The target was a zinc finger CGNR domain-containing protein from Actinomycetes.

Target sequence: MEFPLLGTEPLAVEFANTWYDDGAVDYLATPELVRGWFQAYGDAHDAGVHRVPTRDAGRVRELRGHVHRLLAAVADGRHPGPDPIAAVNDCAALAYSSVRLTWPSGGRPSASTDSATSGTTRLLAALASEAIELAAGDDRIGRCEGPGCRMLFVRTHGRRRFCHASCSQRGRQARYYRKTH

Starting nanobody, numbered sequentially rather than by an antibody scheme: QVQLVESGGGVVQTGDSLMLSCTVSGHKLSNRPHGWFRQTPRKQREFVAAINTLFDYIIYGNSVKGRFTVSRDNAKNMVYLRMNSLKPEDTAVYFCAVQRYLTFGMRSEELFDYWGQGTQVTVSS

Predicted starting complex, target first:
Amino acid sequence: MEFPLLGTEPLAVEFANTWYDDGAVDYLATPELVRGWFQAYGDAHDAGVHRVPTRDAGRVRELRGHVHRLLAAVADGRHPGPDPIAAVNDCAALAYSSVRLTWPSGGRPSASTDSATSGTTRLLAALASEAIELAAGDDRIGRCEGPGCRMLFVRTHGRRRFCHASCSQRGRQARYYRKTH
Amino acid sequence: QVQLVESGGGVVQTGDSLMLSCTVSGHKLSNRPHGWFRQTPRKQREFVAAINTLFDYIIYGNSVKGRFTVSRDNAKNMVYLRMNSLKPEDTAVYFCAVQRYLTFGMRSEELFDYWGQGTQVTVSS
């Protein structure tokens, strides 16, 4: 099972790229693929990852669709419509934090900020929040200009036109994915 | 804008403990991976430790595992590196760093966008 090889983009952009080729390629099509994507991506970056339960795969795919539509619209210089905006706002709002006071007996008081959100919800809220920051911030989202490649990426410099060193690798990966599903 | 300032470096003896601190300005980076790297004159910059509180994991470089501990104080927006059982080989300039974007990886310096000036740690034999 091979996933897109960008590896250099913000996680929200990588997440958006799991839906590709006018919907013909969906790297998150099943609960197994959802878990596999996070596992393979974590393994490629030598990281531990949240294991997404099967029951949450639908939530992941739903947010992915909205994040994709949002960031694609940003890249194309158009408004995404109200649904992606509402979805990322609602999801980002599920992340919350509180200030807590700790005052040991005989010690000094301290304050900390704790998140009450955990698991899949925290992951999705973080992805939604990053998508909002990318859409509204100074970072420019582009589409790969390679033949047959429409991958999203962050233009760290205004001259970048391609998502990866070889856009043909992206087309090859998409054809491979379709063959295995 | 993001500023990182390390403190707590100095000269210590073999076997001593030392705690480095990193103050991080930039509230929107609180959920991003934070890391420590070190540089000696003879070697390329070496990964020391990193913490990702969003995904609840911490990783250490092989040469410091079991001796060093990274932690974070959310209230003070500070990152710490507690170094125990120090050796002369730990002598280096220590840098804290933070990633601009949300990523899973934390070991490679290319993943970190913002860096402190560094603080010197010298361990006498």

All structures and binding effects described here came from computation, not from experiment.

## Step 1: Positions 104 and 111

Phe104→Trp + Leu111→Tyr, both in the binder's CDR3, ranked better than the starting design. Phe104 had packed against the target's Leu11, Phe38, Tyr41, Gly42, His45 and Val49. The larger indole kept Leu11 and Tyr41 and traded the rest for Leu5, Trp37 and Ala40, a largely nonpolar patch suited to a broad ring. Leu111 had made no lasting contact, and Tyr111 only grazed the target's Gly7. The contacts suggested that tryptophan mattered more, although neither swap was tested alone. The pair became the baseline.

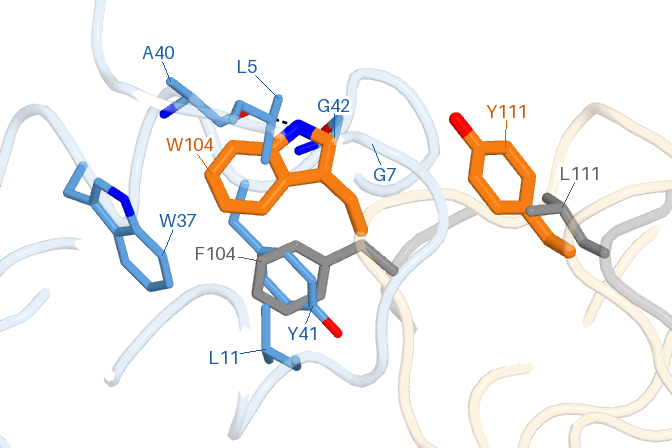
Phe104→Trp + Leu111→Tyr near the target's Gly7, Leu11, Trp37 and Tyr41, with old side chains gray, new ones orange and target residues blue. Throughout, dashed lines are the polar contacts of just the one model drawn; the text counts only contacts that most of the models share.

## Step 2: Positions 57 and 104

Tyr57→Ser + Trp104→Phe was predicted to bind more weakly. In the baseline, Tyr57 of CDR2 lay against the target's His45 and Gly48, while Trp104 covered the patch around Leu11 and Trp37. Both swaps removed aromatic surface, but the variant could not be placed reliably on the target, so the cause remained uncertain.

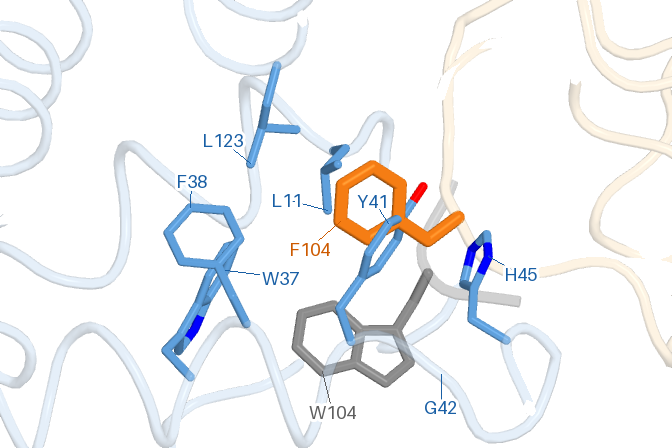
Trp104→Phe, overlaid on the baseline pose, near the target's Leu11, Trp37 and Tyr41.

## Step 3: Position 32

Arg32→Tyr alone ranked far worse. This CDR1 arginine had formed a salt bridge with the target's Glu133, which a neutral phenol could not reproduce. The charge may have mattered in this version of the binder, though no dependable pose emerged to confirm it. The baseline kept arginine.

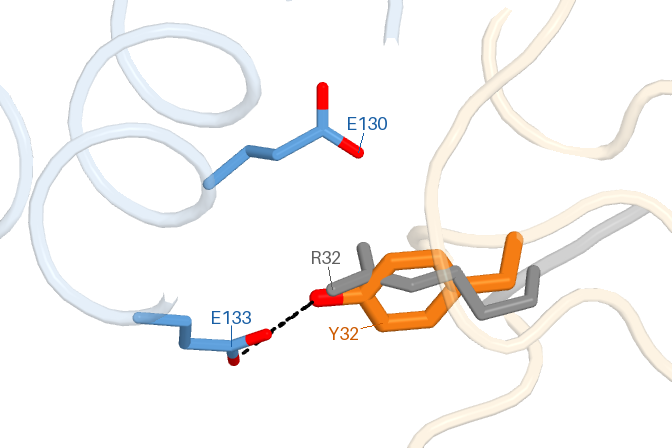
Arg32→Tyr beside the target's Glu130 and Glu133.

## Step 4: Positions 104 and 106

Predicted affinity was much lower with Trp104→Phe + Met106→Tyr. The binder's Met106 had rested on the target's His45. The pair put a stiff ring in place of that flexible chain and shrank the ring facing the target's Trp37. Either could have disturbed the fit, and the modelled complex was too uncertain to tell which.

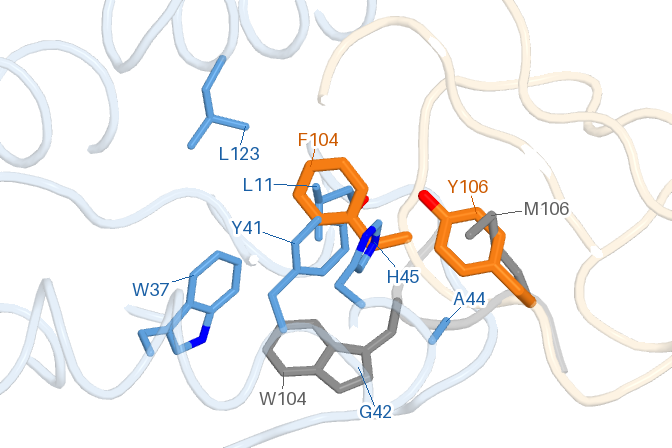
Trp104→Phe + Met106→Tyr, superimposed on the baseline pose, near the target's Leu11, Trp37, Tyr41 and His45.

## Step 5: Positions 101, 103 and 107

Tyr101→Asp + Thr103→Asn + Arg107→Glu was predicted to be very harmful. Tyr101 had packed on the target's Pro10, Glu130 and Leu134 and hydrogen-bonded to Asp139. Thr103 had made a backbone hydrogen bond to the target's Tyr41, and Arg107 a salt bridge to its Asp46. No clear binding mode was found, but repulsion was a plausible cause, since the new carboxylates replaced residues that faced acidic partners.

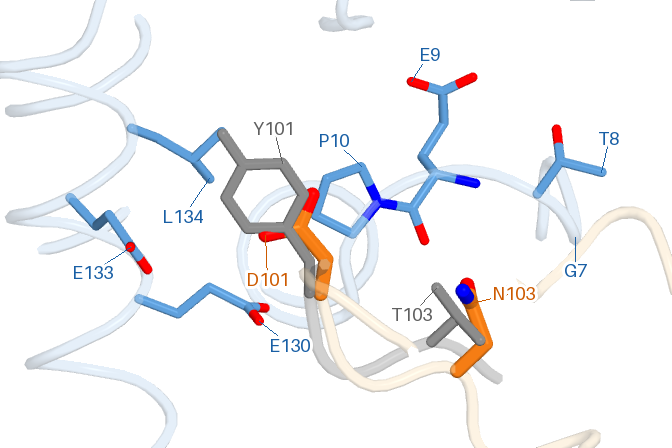
Tyr101→Asp + Thr103→Asn, laid over the baseline pose, near the target's Glu9, Pro10, Glu130 and Leu134.

## Step 6: Positions 55, 107 and 111

Phe55→Asp + Arg107→Lys + Tyr111→Trp also ranked far worse, and its position on the target was unresolved. The binder's Phe55 had packed against the target's Leu123, a poor neighbour for a carboxylate. Lysine preserved the charge that had paired with the target's Asp46, and Tyr111 had only brushed its Gly7. That made Asp55 the likeliest culprit, without clearing the other swaps.

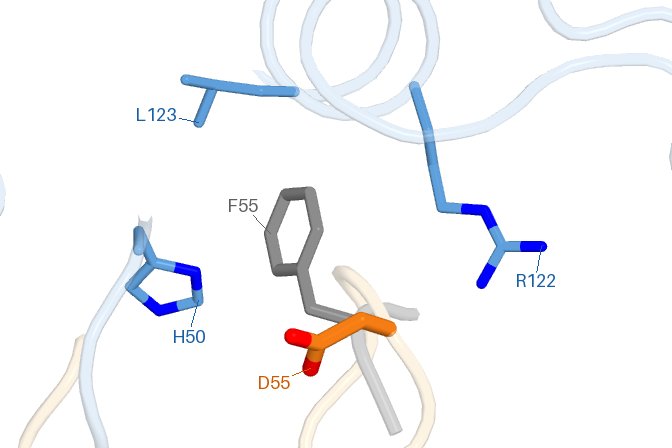
Phe55→Asp near the target's His50, Arg122 and Leu123.

## Step 7: Position 103

Thr103→Tyr was expected to enhance affinity. Threonine had contributed a backbone hydrogen bond to the target's Tyr41, whereas tyrosine packed along the target loop of Thr8, Glu9 and Pro10. Aromatic rings sit well against proline, and the larger side chain probably covered surface that threonine could not reach. The binder's Ile59 also gained contact with the target's Asp46. This swap joined the baseline.

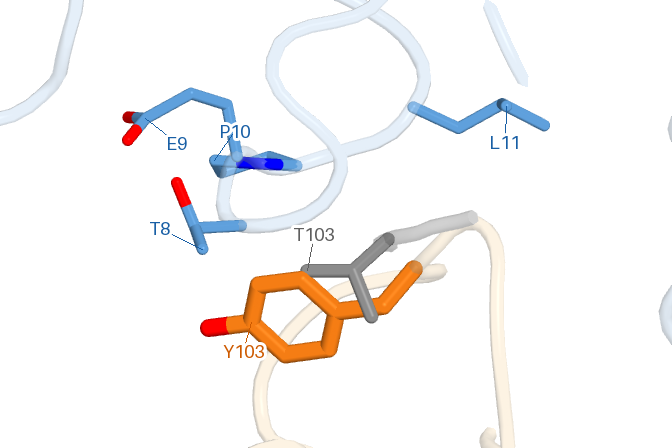
Thr103→Tyr along the target's Thr8, Glu9, Pro10 and Leu11.

## Step 8: Positions 32 and 100

With Arg32→Gln + Arg100→His, predicted affinity was lower. The arginines had formed salt bridges with the target's Glu133 and Asp139, respectively. Gln32 found no stable partner, and His100 hydrogen-bonded to Glu133 instead of pairing with Asp139. The binder's Leu102, Trp104 and Met106 also lost some packing. Removing both positive charges from this acidic region probably loosened the loop's hold.

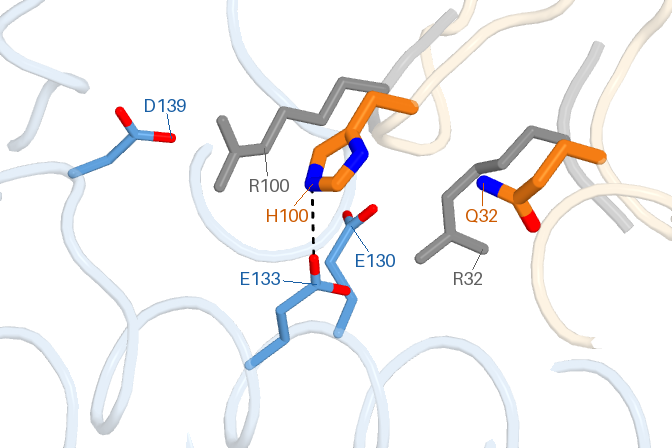
Arg32→Gln + Arg100→His facing the target's Glu130, Glu133 and Asp139.

## Step 9: Positions 103 and 111

Tyr103→Phe + Tyr111→Asp was predicted to bind much more weakly. In the current baseline, Tyr111 hydrogen-bonded to the backbone of the target's Gly7, and Tyr103 lay along the adjoining loop. Phenylalanine kept the ring but lacked the hydroxyl, while aspartate was short and brought negative charge toward a loop containing Glu9. With no trustworthy pose, these effects could not be separated.

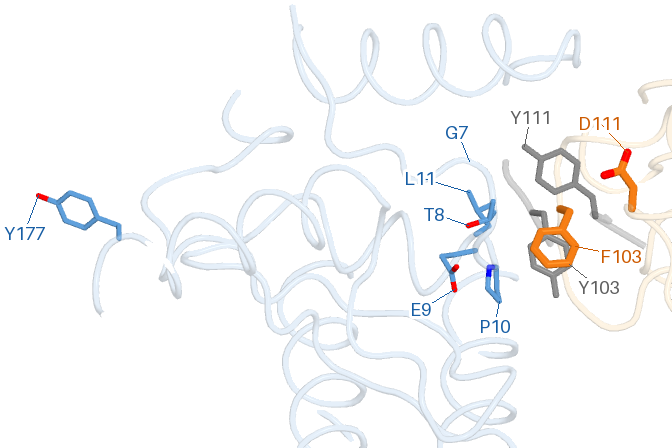
Tyr103→Phe + Tyr111→Asp beside the target's Gly7, Thr8, Glu9 and Pro10.

## Step 10: Positions 54, 55 and 105

Leu54→Val + Phe55→Glu + Gly105→Arg ranked far worse, and the binder shifted on the target. Leu54 had packed on the target's Arg122 and Ala126; valine packed on Leu123 and made a backbone hydrogen bond to Arg122. Phe55 had touched the target's Tyr41, His50 and Leu123, but glutamate held only His50. Where glycine had skimmed the target's His45, Arg105 hydrogen-bonded to it and to the Gly7 backbone.

The shift also brought the binder's Arg72 near the like-charged Arg122 of the target. The new hydrogen bonds apparently did not offset this repulsion and the lost packing.

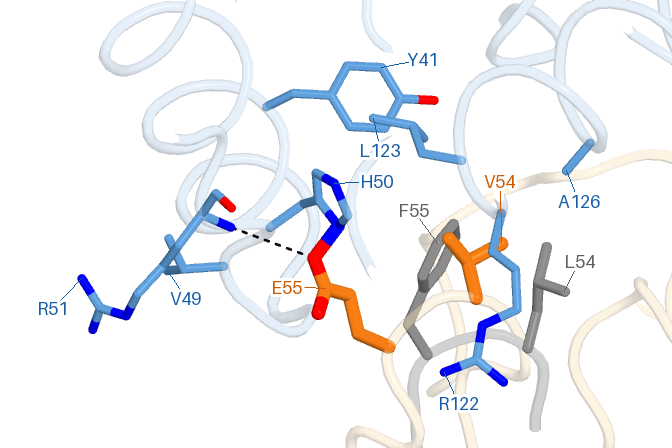
Leu54→Val + Phe55→Glu near the target's Tyr41, His50, Arg122 and Leu123.

## Step 11: Positions 32, 57 and 100

Arg32→Tyr + Tyr57→Ser + Arg100→Lys was predicted to bind more tightly and became the baseline. Tyr32 replaced the salt bridge to the target's Glu133 with a hydrogen bond, while Lys100 preserved the one to Asp139. Tyr57 had packed on the target's Tyr41, His45 and Ala47; serine kept Ala47 and hydrogen-bonded to the His45 backbone. The smaller residue may have let CDR2 settle closer, since the binder's Asn52 gained a hydrogen bond to His45 and Phe55 reached Gly42 and Ala47.

Tyr32 had ranked far worse alone, and Ser57 had been part of a losing pair. Their effects evidently depended on the surrounding sequence, which now included Tyr103 and Lys100.

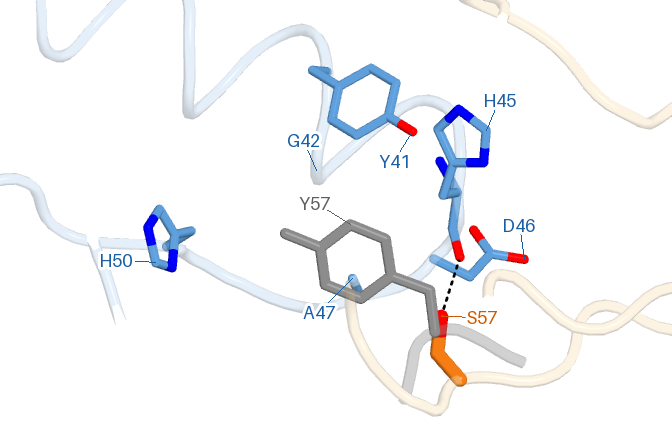
Tyr57→Ser beside the target's Tyr41, His45, Asp46 and Ala47.

## Step 12: Positions 52 and 101

Asn52→Val + Tyr101→Phe was expected to reduce affinity sharply. Valine still touched the target's His45 but lost asparagine's hydrogen bonds to it and to Tyr41. Phe101 kept tyrosine's packing and added the target's Glu133, yet had no hydroxyl to offer Asp139. Because the packing at both positions survived, the missing hydrogen bonds were the likely cost.

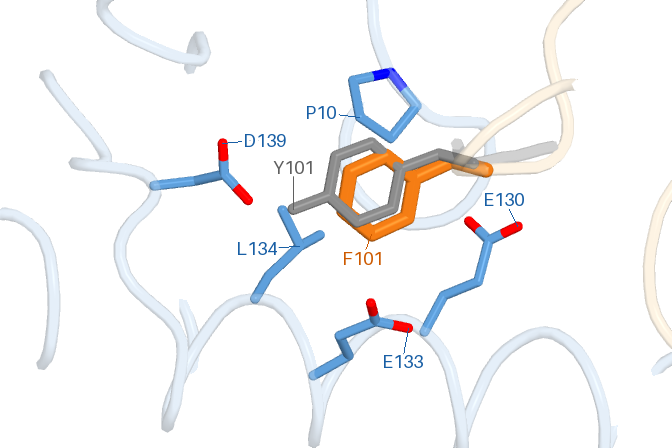
Tyr101→Phe among the target's Pro10, Glu130, Leu134 and Asp139.

## Step 13: Positions 54 and 103

Leu54→Val + Tyr103→Ser ranked far below the baseline. Leucine now spanned the target's Tyr41, Arg122 and Leu123, whereas the shorter valine met only Ala126. Serine gave up tyrosine's packing on the target's Glu9 and Pro10 and its backbone hydrogen bond to His45, making only glancing contact with Tyr41 and His45. Both side chains appeared too small for their sites.

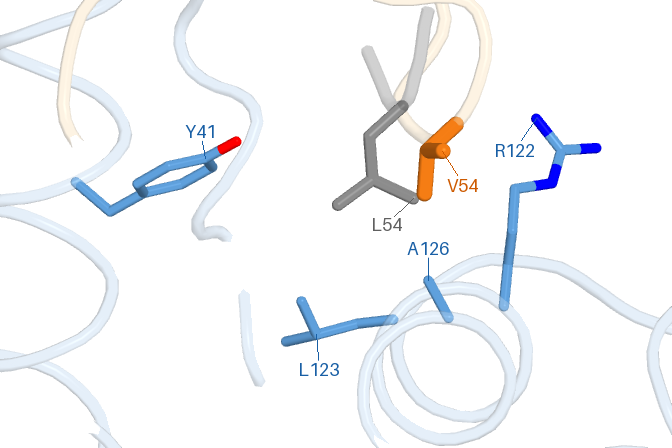
Leu54→Val near the target's Tyr41, Arg122, Leu123 and Ala126.

## Step 14: Positions 32, 101 and 102

Predicted affinity was far lower for Tyr32→His + Tyr101→Leu + Leu102→Phe. His32 scarcely reached the target's Glu133, to which tyrosine had hydrogen-bonded. Leu101 retained packing on the target's Pro10, Glu130 and Leu134 but lost Asp139. Phe102 kept the backbone hydrogen bonds to the target's Leu11 and Glu130, while its packing moved from the former to the latter. As in step 12, the loss of hydroxyl contacts with the target's carboxylates may have contributed.

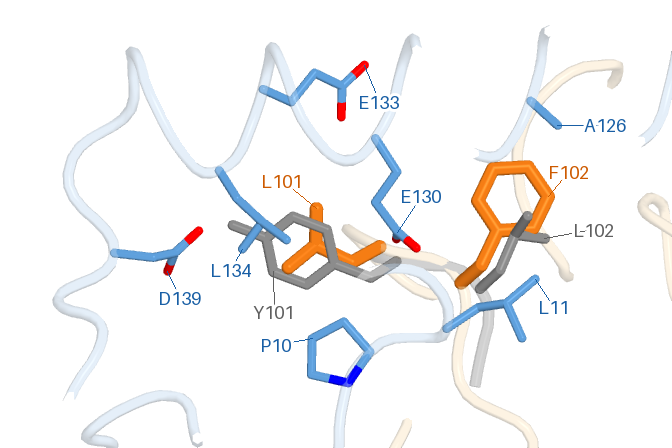
Tyr101→Leu + Leu102→Phe near the target's Pro10, Leu11, Glu130 and Asp139.

## Step 15: Position 106

Met106→Ile was predicted to be harmless, ranking about level with the baseline. Isoleucine packed on the target's His45 just as methionine had, suggesting that either aliphatic chain could serve. With no clear gain, methionine stayed.

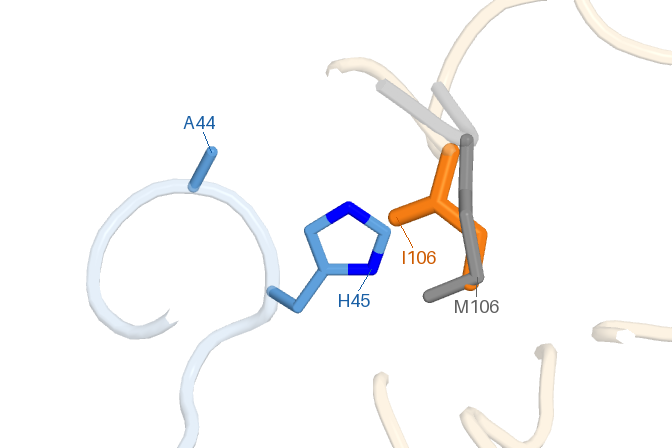
Met106→Ile beside the target's Ala44 and His45.

## Step 16: Positions 55 and 104

Phe55→Asp + Trp104→Phe ranked worse. Phe55 had packed on the target's Tyr41, Gly42, Ala47 and His50, whereas aspartate only brushed Ala47, Gly48 and His50. Phe104 retained most of tryptophan's contacts, exchanging the target's Phe3 for Leu5 and Ala44. The binder's Arg72 again approached the target's Arg122. The contacts pointed more to position 55 than to 104, though neither swap was isolated.

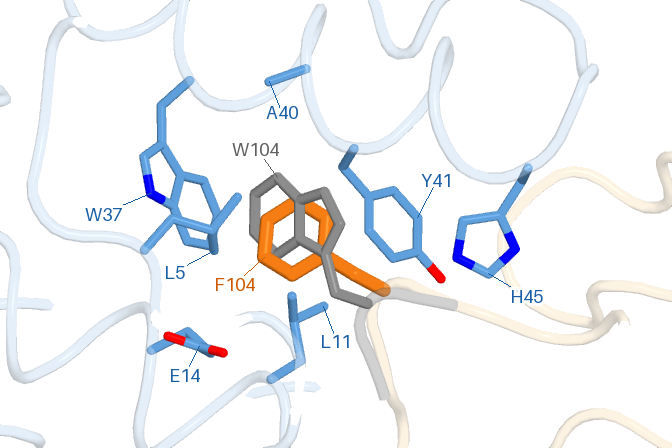
Trp104→Phe among the target's Leu5, Leu11, Trp37, Ala40 and Tyr41.

## The resulting design

The best design was the baseline from step 11, carrying Arg32→Tyr + Tyr57→Ser + Arg100→Lys + Thr103→Tyr + Phe104→Trp + Leu111→Tyr. It ranked far better than the start, and its interface was predicted with confidence.

Final sequence: QVQLVESGGGVVQTGDSLMLSCTVSGHKLSNYPHGWFRQTPRKQREFVAAINTLFDSIIYGNSVKGRFTVSRDNAKNMVYLRMNSLKPEDTAVYFCAVQKYLYWGMRSEEYFDYWGQGTQVTVSS

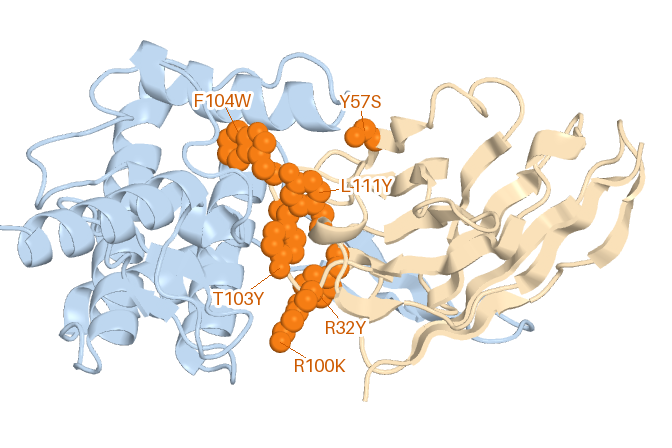
The whole final complex, with the target pale blue, the binder pale orange and the side chains that differ from the start as orange spheres.

## What the predictions favored

In CDR3, the predictions favored large aromatics: Trp104 against the target's Leu11, Trp37 and Tyr41, and Tyr103 against its Glu9 and Pro10, the only gain traced to a single swap. Between the binder's Tyr101 and Tyr103, Leu102 paired its backbone with the target's Leu11. Position 106 accepted methionine or isoleucine, and Tyr111 bonded to the backbone of the target's Gly7.

The target's acidic residues were best met by positive charges or hydroxyls: Lys100 and Tyr101 at Asp139, Arg107 at Asp46, and arginine or tyrosine at position 32, depending on context, at Glu133. In CDR2, the preferred arrangement combined hydrophobic Leu54 and Phe55 with small polar Asn52 and Ser57 near the target's His45. The binder's Asp56, never varied, paired with the target's Arg122.

The predictions argued against carboxylates at binder positions 55, 101, 107 and 111, smaller side chains at 54, 103 and 104, and the loss of hydrogen bonding at 52 and 101. These warnings came from grouped swaps, so each was less certain individually.